This is a starting point for a lesson on antibody interfaces. The target is an HPt domain-containing protein from Vibrio, and the binder is an antibody Fv, with a heavy chain (H:) and a light chain (L:). Everything reported here, structures and binding effects alike, is computed; nothing has been measured. Residues are numbered sequentially along each chain shown, and residues without a prefix belong to the target.

Target sequence: MLDFNTIKAMVDNDEDVIMVLLATYLEDYGDCVDKITTLVESHDWHELFLFSHSLKGTLKIIGENSVTQRLENIEHAARQNQAPLNEDLEHAKSELAAIQSQIQHYLANENAYE

Starting design, both chains: VH: QVQLQESGPGLVKPSETLSLTCTVSGGSVNSEGQYWGWIRQPPGKGLEWIGSIYLGGRTRYNPSLKSRVTISVDTSKNQFSLKMNSMTAADTAVYYCARVSGSLEGGDSDYFYITFEYWGQGTLVTVSS VL: QSALTQPPSVSGAPGQRVAISCTGSSANIGGGYAVHWYQQLPRTAPKLLIYGNNKRPSGVPDRFSGSQSGTSASLVITGLQPEDEADYFCQSSDNSLLTQVFGTGTKVTVL

Backbone model:
């Protein structure tokens, strides 16, 4: 889950930067749960490694500290050409979906209030 | 492929207001994650960022120009615009519109940054007394 | 707003290496904002050449490379070609992610 107080502190409460940052995340990663699911189902371990590594780094930019640990485990398994643990996959997908909902809600409220 | 085209007067008198329009084709001016900007270049000189319009109509301007500049979007015409008041000879330049892109770099580099991805061909605006 | 500082010109013979510096401050490059480079061929609009300090868009030859350290960045052209004769500009965010600044520009001359 994202901590918006941490994000606001990171950008010195610049709401315009927060809006652009979060909108960029949705543009680039709004389908990340589906992408992870597809890559695991197709056993595409090299692409899963690259995607998990990139997504982990991007979430760190926005101050996320929970799902990034799951993505690290997924990334390590994929690097070894092995399927990730089901526990890590299920927790990562659940947390990523919640993060997307948090961001969508935040953007909808800020656009409505200008 | 998105294309940008500047239009407006090539000649403006001192103290008057410049009004330029950029027409977007091959995409929507209202596309999510896509922003719009104006950059100018005096003849034989460098590039100067004028301003950009971001999500929700949020604008940022070059601090040296801020008091004279307005950027806006017209979604019904698929256009965005620049207005610059109180023109002087120092404002003679080629004016470019551009698509502004935000990027998140994950992996080994953890950056968020803004680039000018696509540019119009530019239009010369001369301020002549 | 202070421009990022670049040398006005650099030159090299075909096949040589040239480097272009871009010097900023703690408000931009030194504040963790990435550096981007644009190539402007004669009588044309600028084109994105390097982004995110060191990345090339599709279609940009690998003889173009970028780097960043401290408050400065560098664009390097190896194997200089006649078609590389152009003006080169750096760009970064300044005091805020959403506020941009360009460098003063560098003319590259191929001898």
């Amino acid at each position: 889950m994202l901590d918006f107080n941490t994000i606001k502190a990171m950008v010195d409460n610049d709401e315009d930067v927060i809006m652009v940052l979060l909108a960029t995340y949705l543009e680039d990663y709004g389908d990340c749960v589906d992408k992870i699911t597809t890559l695991v189902e197709s056993h595409d371990w090299h692409e899963l490694f690259l995607f998990s590594h990139s997504l982990k780094g991007t979430l760190k930019i926005i101050g996320e500290n929970s799902v990034t640990q799951r993505l690290e485990n997924i990334e390590h398994a994929a690097r070894q050409n092995q399927a990730p643990l089901n526990e890590d996959l299920e927790h990562a997908k659940s947390e990523l979906a919640a993060i997307q909902s948090q961001i969508q809600h935040y953007l909808a409220n800020e656009n409505a209030y200008e | 492929q998105v294309q940008l085209q500047e239009s407006g007067p090539g000649l403006v008198k001192p103290s008057e207001t410049l009004s330029l329009t950029c027409t977007v084709s091959g995409g929507s001016v209202n596309s999510e994650g896509q922003y719009w900007g104006w950059i100018r270049q005096p003849p034989g000189k460098g590039l100067e960022w004028i301003g950009s319009i971001y999500l929700g109509g949020r604008t940022r301007y070059n601090p040296s120009l801020k008091s004279r500049v307005t950027i806006s979007v017209d979604t019904s015409k698929n256009q965005f615009s620049l207005k610059m008041n109180s023109m002087t000879a120092a404002d003679t330049a080629v004016y470019y519109c551009a698509r502004v892109s935000g990027s998140l770099e994950g992996g080994d580099s953890d950056y968020f940054y803004i680039t000018f991805e696509y540019w119009g061909q530019g239009t010369l605006v001369t301020v002549s007394s | 707003q202070s421009a990022l500082t670049q040398p006005p010109s650099v030159s090299g013979a075909p096949g040589q290496r040239v480097a272009i510096s871009c010097t900023g401050s703690s408000a931009n490059i030194g504040g963790g904002y990435a550096v981007h480079w644009y190539q402007q061929l004669p009588r044309t609009a600028p084109k994105l050449l390097i982004y995110g300090n060191n990345k090339r868009p599709s279609g940009v030859p690998d003889r173009f490379s970028g780097s960043q350290s401290g408050t400065s960045a560098s664009l390097v052209i190896t194997g200089l070609q006649p078609e590389d004769e152009a003006d080169y500009f750096c760009q970064s965010s300044d005091n805020s992610l959403l506020t941009q600044v360009f460098g003063t520009g560098t003319k590259v001359t191929v001898l």

The starting design sits mainly on a helical surface of the target. In the model, the heavy chain supplies most of the contacts. H:L104 and H:F112, both in CDR-H3, cover a greasy patch: H:L104 packs against L21, T24, Y25, T58 and I61, while H:F112 packs against V20, L21 and T24. Nearby, H:D110 packs on I61 and H:D108 hydrogen-bonds to H53.

CDR-H1 and CDR-H2 work on the neighboring surface. H:Y35 and H:Y54 pack on V20, and H:L55 packs on M19. Two arginines face acidic residues: H:R58 forms a salt bridge with D16, and H:R60 forms salt bridges with D14 and D16. The light chain adds two leucines from CDR-L3, with L:L97 on V17 and L:L98 on D16, V17 and V20. This design is the first template.

## Mutant 1: H:R58N/H:D110F

This mutant changes CDR-H2 and CDR-H3 together, and it is disfavored by the calculation. At position 58, asparagine keeps a hydrogen bond and packing to D16 but loses the salt bridge and the contact with M19. At 110, phenylalanine still packs on I61, as aspartate does. Elsewhere, H:Q34 gains a hydrogen bond to E27, while H:L104 loses I61 and H:D108 loses H53. A likely contributor is the loss of arginine's positive charge beside D16, though the pair cannot be separated. The template stays as it was.

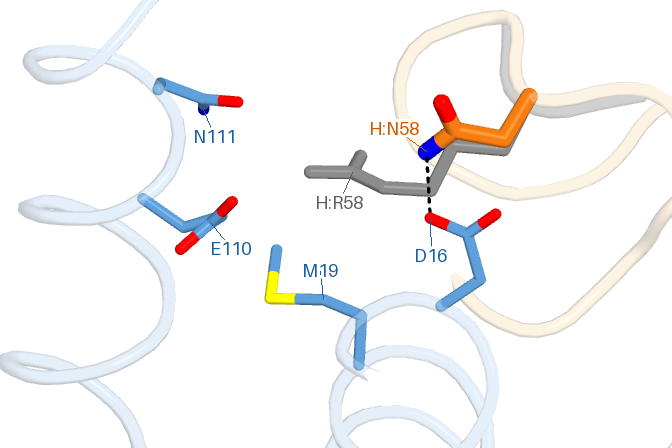
Close-up of H:R58N, with the old side chain gray, the new one orange, and target residues D16, M19, E110 and N111 blue. These views use one predicted model apiece and draw its polar contacts as dashes; the description keeps to bonds found in a majority of the models.

## Mutant 2: H:Y35F/H:R58T

Here CDR-H1 and CDR-H2 change, and computed binding is essentially flat against the same template. H:F35 packs on V20 just as tyrosine does, which suggests that the aromatic ring matters more there than the hydroxyl. H:T58 keeps packing on D16 but gives up the salt bridge and the contact with M19. H:R60 also loses its salt bridge with D14, and H:D108 its hydrogen bond to H53. The contacts alone do not explain why so many losses leave the prediction level. The starting design remains the template.

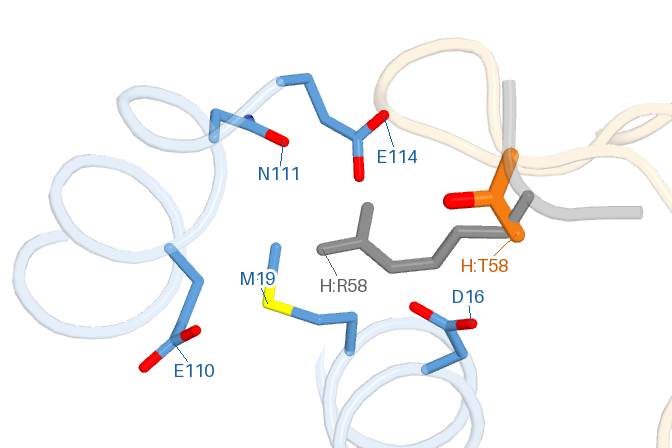
Close-up of H:R58T, with target residues D16, M19, E110, N111 and E114.

## Mutant 3: H:G33T/H:Y54F

One mutation is in CDR-H1 and the other in CDR-H2, and the pair is favored by the calculation. H:G33 makes no lasting contact with the target. Threonine there packs on A23 and E27 and hydrogen-bonds to E27. At 54, phenylalanine keeps tyrosine's packing on V20, and neighboring H:L55 now reaches V20 as well. The new contacts at 33 probably help, since threonine offers a side chain where glycine has none, but the share owed to H:Y54F is unknown. Both mutations are carried forward in the new template.

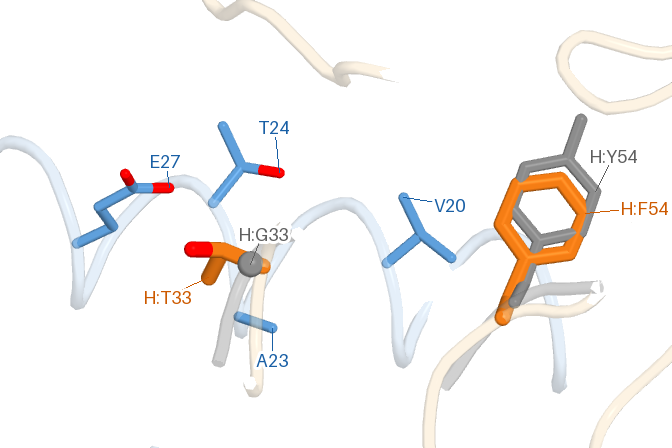
Close-up of H:G33T and H:Y54F, with target residues V20, A23, T24 and E27.

## Mutant 4: H:T33S/H:F112Y

Computed binding goes down when these CDR-H1 and CDR-H3 changes are made together. H:S33 still packs on E27 but loses A23 and the hydrogen bond. H:Y112 keeps all of phenylalanine's packing, on V20, L21 and T24, and adds a hydrogen bond to T24. On contacts alone, position 33 looks like the weaker half: serine lacks threonine's methyl group and so has less to offer A23. That is an inference, because neither mutation is tested by itself. The template keeps H:T33 and H:F112.

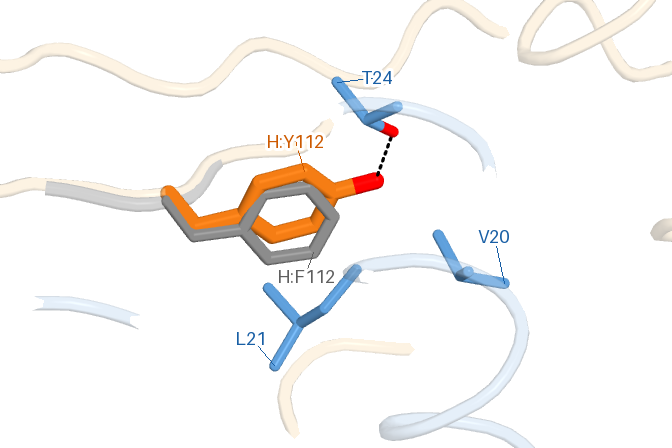
Close-up of H:F112Y, with target residues V20, L21 and T24.

## Mutant 5: H:R58T/L:L98P

This mutant pairs CDR-H2 with CDR-L3, and it is strongly disfavored by the calculation. In the template, H:R58 holds D16 and packs on M19, while L:L98 packs on D16, V17 and V20. The modelled placement of the mutant is too uncertain to say what either new residue touches. H:R58T also appears in mutant 2, where binding is predicted to hold level, so suspicion leans toward L:L98P. The partner and the template differ between the two cases, however, so this is no proof. The template is unchanged.

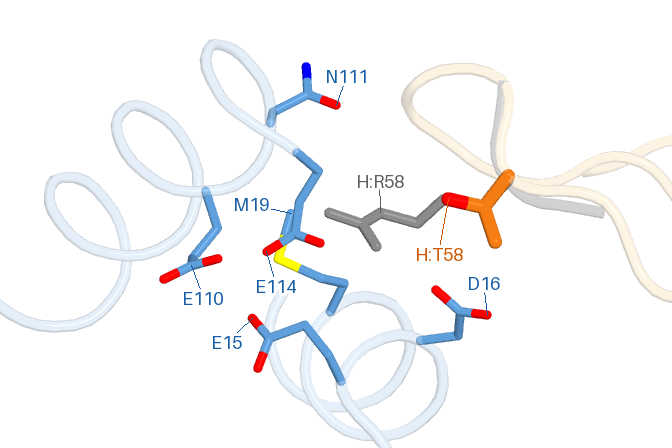
Close-up of H:R58T laid onto the earlier design's pose, with target residues E15, D16, M19, E110, N111 and E114.

## Mutant 6: H:L55P/H:G56R

Two adjacent CDR-H2 residues change here, and the calculation disfavors the result. H:P55 keeps leucine's contact with M19 but loses V20. H:G56 has no lasting contact in the template, whereas the arginine hydrogen-bonds to the backbone of L107. The mutant therefore gains a polar contact and gives up a greasy one. Proline is the smaller hydrophobe, which may explain the lost coverage at V20. Whether H:G56R helps or hurts cannot be read from this pair. The template keeps leucine and glycine.

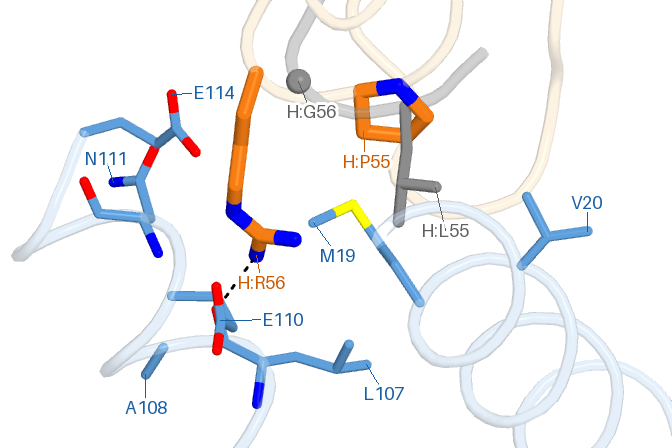
Close-up of H:L55P and H:G56R, with target residues M19, V20, L107, A108, E110, N111 and E114.

## Mutant 7: H:G56R/H:D110Q

The same arginine now comes with a CDR-H3 change, and computed binding goes up. H:R56 packs on M19 and L107 and hydrogen-bonds to the backbone of L107. H:Q110 packs on G57, K60 and I61, where aspartate packs on I61 alone. H:R58 also gains a salt bridge with E110. Glutamine's longer side chain plausibly accounts for its wider contact, and both mutations bring new contacts, so the gain belongs to the pair. The new template carries H:R56 and H:Q110 alongside H:T33 and H:F54.

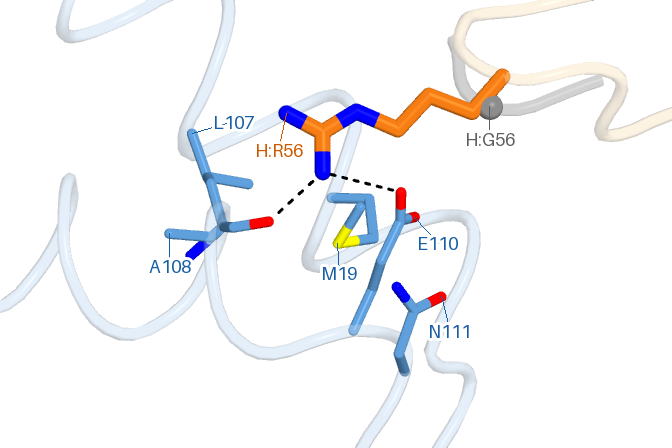
Close-up of H:G56R, with target residues M19, L107, A108, E110 and N111.

## Mutant 8: H:R56Y/H:E105V

With one change in CDR-H2 and one in CDR-H3, this mutant is disfavored by the calculation. H:Y56 holds on to M19 but loses L107 entirely, both the packing and the hydrogen bond to its backbone. H:V105, like the glutamate before it, makes only marginal contact with I61. H:T33 regains its hydrogen bond to E27, while H:R60 no longer packs on D16. The lost contacts with L107 are the clearest candidate for the drop, and tyrosine lacks arginine's charge and length. The template stands.

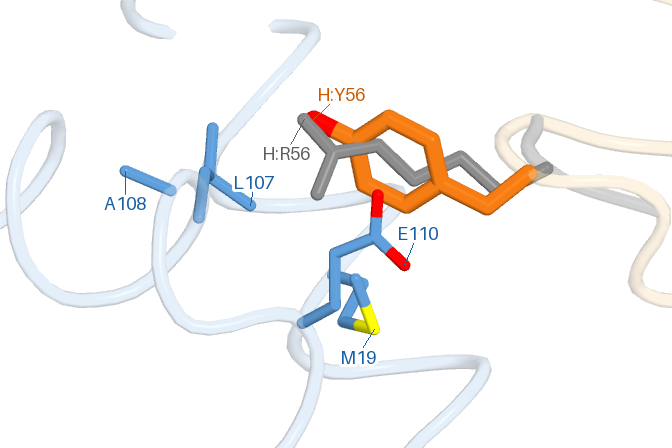
Close-up of H:R56Y, with target residues M19, L107, A108 and E110.

## Mutant 9: H:Y35V/H:R56K

Computed binding falls sharply for this CDR-H1 and CDR-H2 pair. H:V35 only grazes V20, where tyrosine packs firmly. H:K56 hydrogen-bonds to the backbone of L107 and A108 but loses arginine's packing on M19 and L107. Around them, H:L55 exchanges V20 for A23, and H:R58 stops packing on D16. Valine is smaller than tyrosine and has no ring, a plausible reason for the thinner contact at V20. The fall still belongs to both mutations, and neither enters the template.

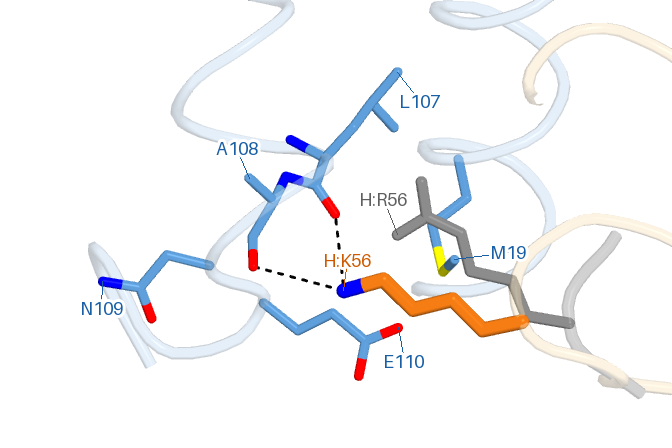
Close-up of H:R56K, with target residues M19, L107, A108, N109 and E110.

## Mutant 10: H:Y35L/H:L104S

CDR-H1 and CDR-H3 change together, and the calculation strongly disfavors the mutant. H:L35 makes only slight contact with V20. H:S104 gives up leucine's packing on L21, T24, Y25, T58 and I61 in return for hydrogen bonds to D28 and T58. H:T33 gains a hydrogen bond to E27 and H:F54 gains packing on D16, but H:L55 loses V20, H:R56 loses M19 and H:R58 loses its packing on D16. A small polar serine is probably a poor replacement for leucine on so greasy a patch. The template is kept.

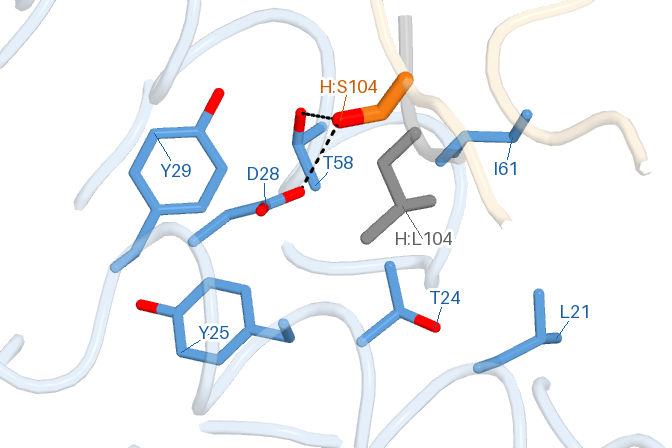
Close-up of H:L104S, with target residues L21, T24, Y25, D28, Y29, T58 and I61.

## Mutant 11: H:R58F/L:L98H

This CDR-H2 and CDR-L3 pair is heavily disfavored by the calculation. H:F58 packs on D16, M19 and V20, but the salt bridges with D16 and E110 are gone. L:H98 keeps all of leucine's packing, on D16, V17 and V20, and adds a hydrogen bond to the backbone of D16. H:T33 gains its hydrogen bond to E27, and H:R56 loses M19. Removing a positive charge between two acidic residues may cost more than the extra packing returns. The contacts show no clear fault in the histidine, so its share stays open. The template does not move.

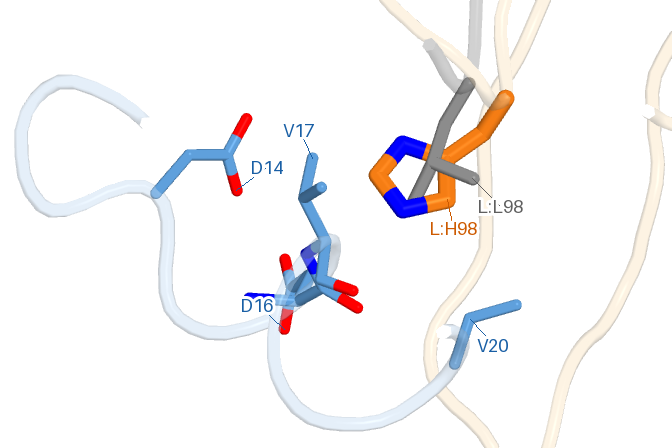
Close-up of L:L98H, with target residues D14, D16, V17 and V20.

## Mutant 12: H:R58A/H:R60F

Both CDR-H2 arginines are replaced at once, and computed binding drops by a large margin. H:A58 and H:F60 each still pack on D16. What disappears is every salt bridge the two arginines make, to D14, D16 and E110, along with H:R58's packing on M19. H:L55 also loses V20. The likely reason is charge: neither alanine nor phenylalanine can answer the target's acidic residues. The mutant does not show which arginine matters more. Both remain in the template.

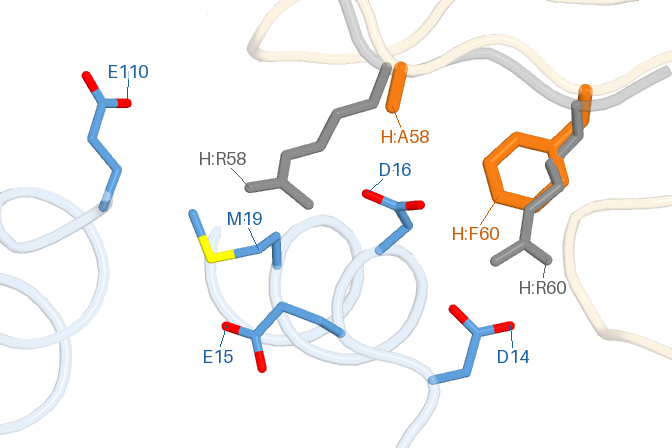
Close-up of H:R58A and H:R60F, with target residues D14, E15, D16, M19 and E110.

## Mutant 13: H:R60Y/H:F112Q

With one mutation in CDR-H2 and one in CDR-H3, this mutant is strongly disfavored by the calculation. H:Y60 packs on D16 and hydrogen-bonds to it, but the salt bridges with D14 and D16 are lost. H:Q112 packs only on L21, where phenylalanine also covers V20 and T24. H:T33 gains a hydrogen bond to E27, and H:R58 loses its salt bridge with E110. Polar glutamine probably suits this greasy patch less well than phenylalanine, and the lost charge at 60 may add to the cost. The template is unchanged.

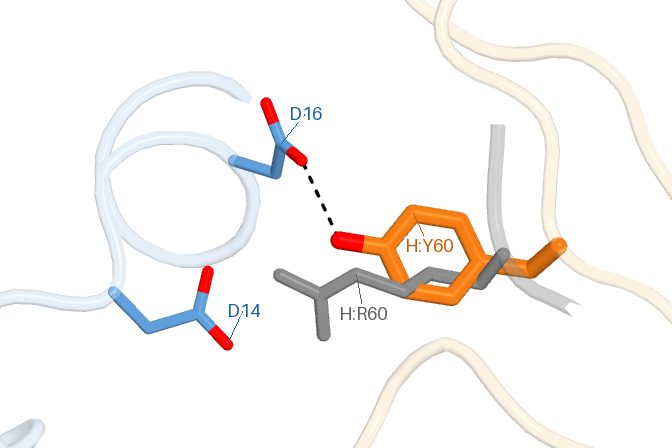
Close-up of H:R60Y, with target residues D14 and D16.

## Mutant 14: H:G102A/L:L97F

One mutation is in CDR-H3 and the other in CDR-L3, and together they are favored by the calculation. H:G102 only brushes T24, and alanine does little more, brushing V20 and T24. L:F97 packs on V17, the same residue leucine packs on. Phenylalanine is the larger side chain and may cover V17 more fully, but the contacts differ too little to settle the cause or to divide the credit. Both mutations join the template.

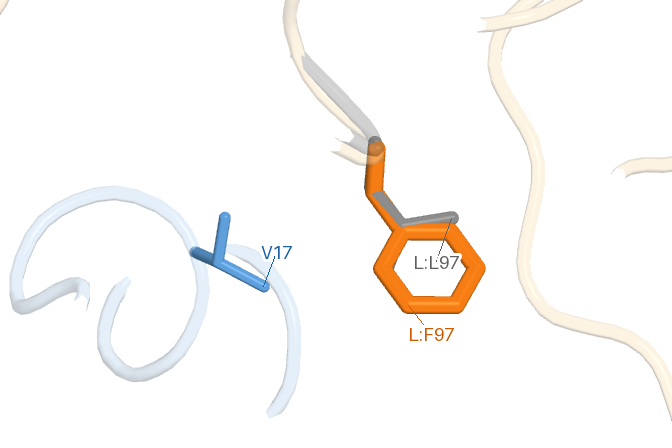
Close-up of L:L97F, with target residue V17.

## The final design

The best design is this last template. It differs from the start by H:G33T, H:Y54F, H:G56R, H:G102A, H:D110Q and L:L97F, and its computed binding is far better than the starting design's.

Final design, both chains: VH: QVQLQESGPGLVKPSETLSLTCTVSGGSVNSETQYWGWIRQPPGKGLEWIGSIFLRGRTRYNPSLKSRVTISVDTSKNQFSLKMNSMTAADTAVYYCARVSASLEGGDSQYFYITFEYWGQGTLVTVSS VL: QSALTQPPSVSGAPGQRVAISCTGSSANIGGGYAVHWYQQLPRTAPKLLIYGNNKRPSGVPDRFSGSQSGTSASLVITGLQPEDEADYFCQSSDNSFLTQVFGTGTKVTVL

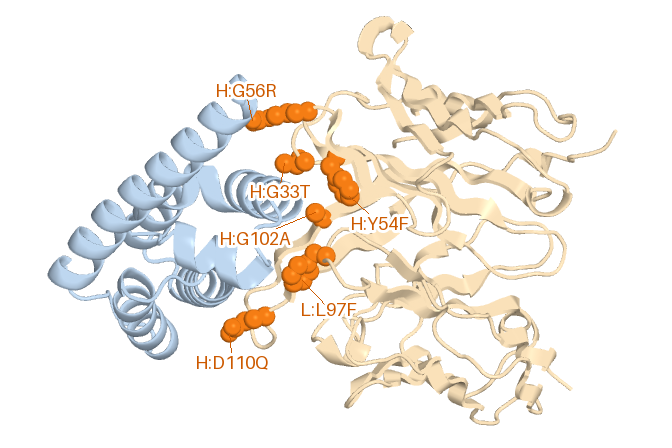
The whole final complex, with the target pale blue, the binder pale orange, and the side chains that differ from the start shown as orange spheres.

## What this target wants from a binder

The predictions favor greasy side chains over the patch around V20, L21, T24 and I61. Leucine at H:104 and phenylalanine at H:112 carry much of it. Serine or glutamine in those places appears only in mutants that fall far, and tyrosine at 112 keeps the contacts but comes in a disfavored pair. At H:35, an aromatic ring looks best: phenylalanine sits in a pair that holds level, while valine and leucine barely reach V20. H:L55 is also worth keeping.

Beside D14, D16 and E110, the predictions favor positive charge. Every replacement of H:R60 comes in a strongly disfavored pair. H:R58 is less certain, because threonine is tolerated in one pair, yet no replacement there improves the prediction. At H:56, arginine both packs and hydrogen-bonds near L107; tyrosine and lysine each keep only part of that, in disfavored pairs.

Threonine at H:33, glutamine at H:110 and phenylalanine at L:97 all arrive in favored pairs, so their individual worth is unproven. The hydrogen bond from H:T33 to E27 comes and goes between models, and gaining it never rescues a poor mutant. Leucine is the safest choice at L:98, since proline and histidine both appear in large losses.

The broad lesson is to match grease with grease and acid with positive charge, and to be wary of trading either for a lone hydrogen bond. Since every mutant here changes two residues, testing the mutations singly would be the natural next step.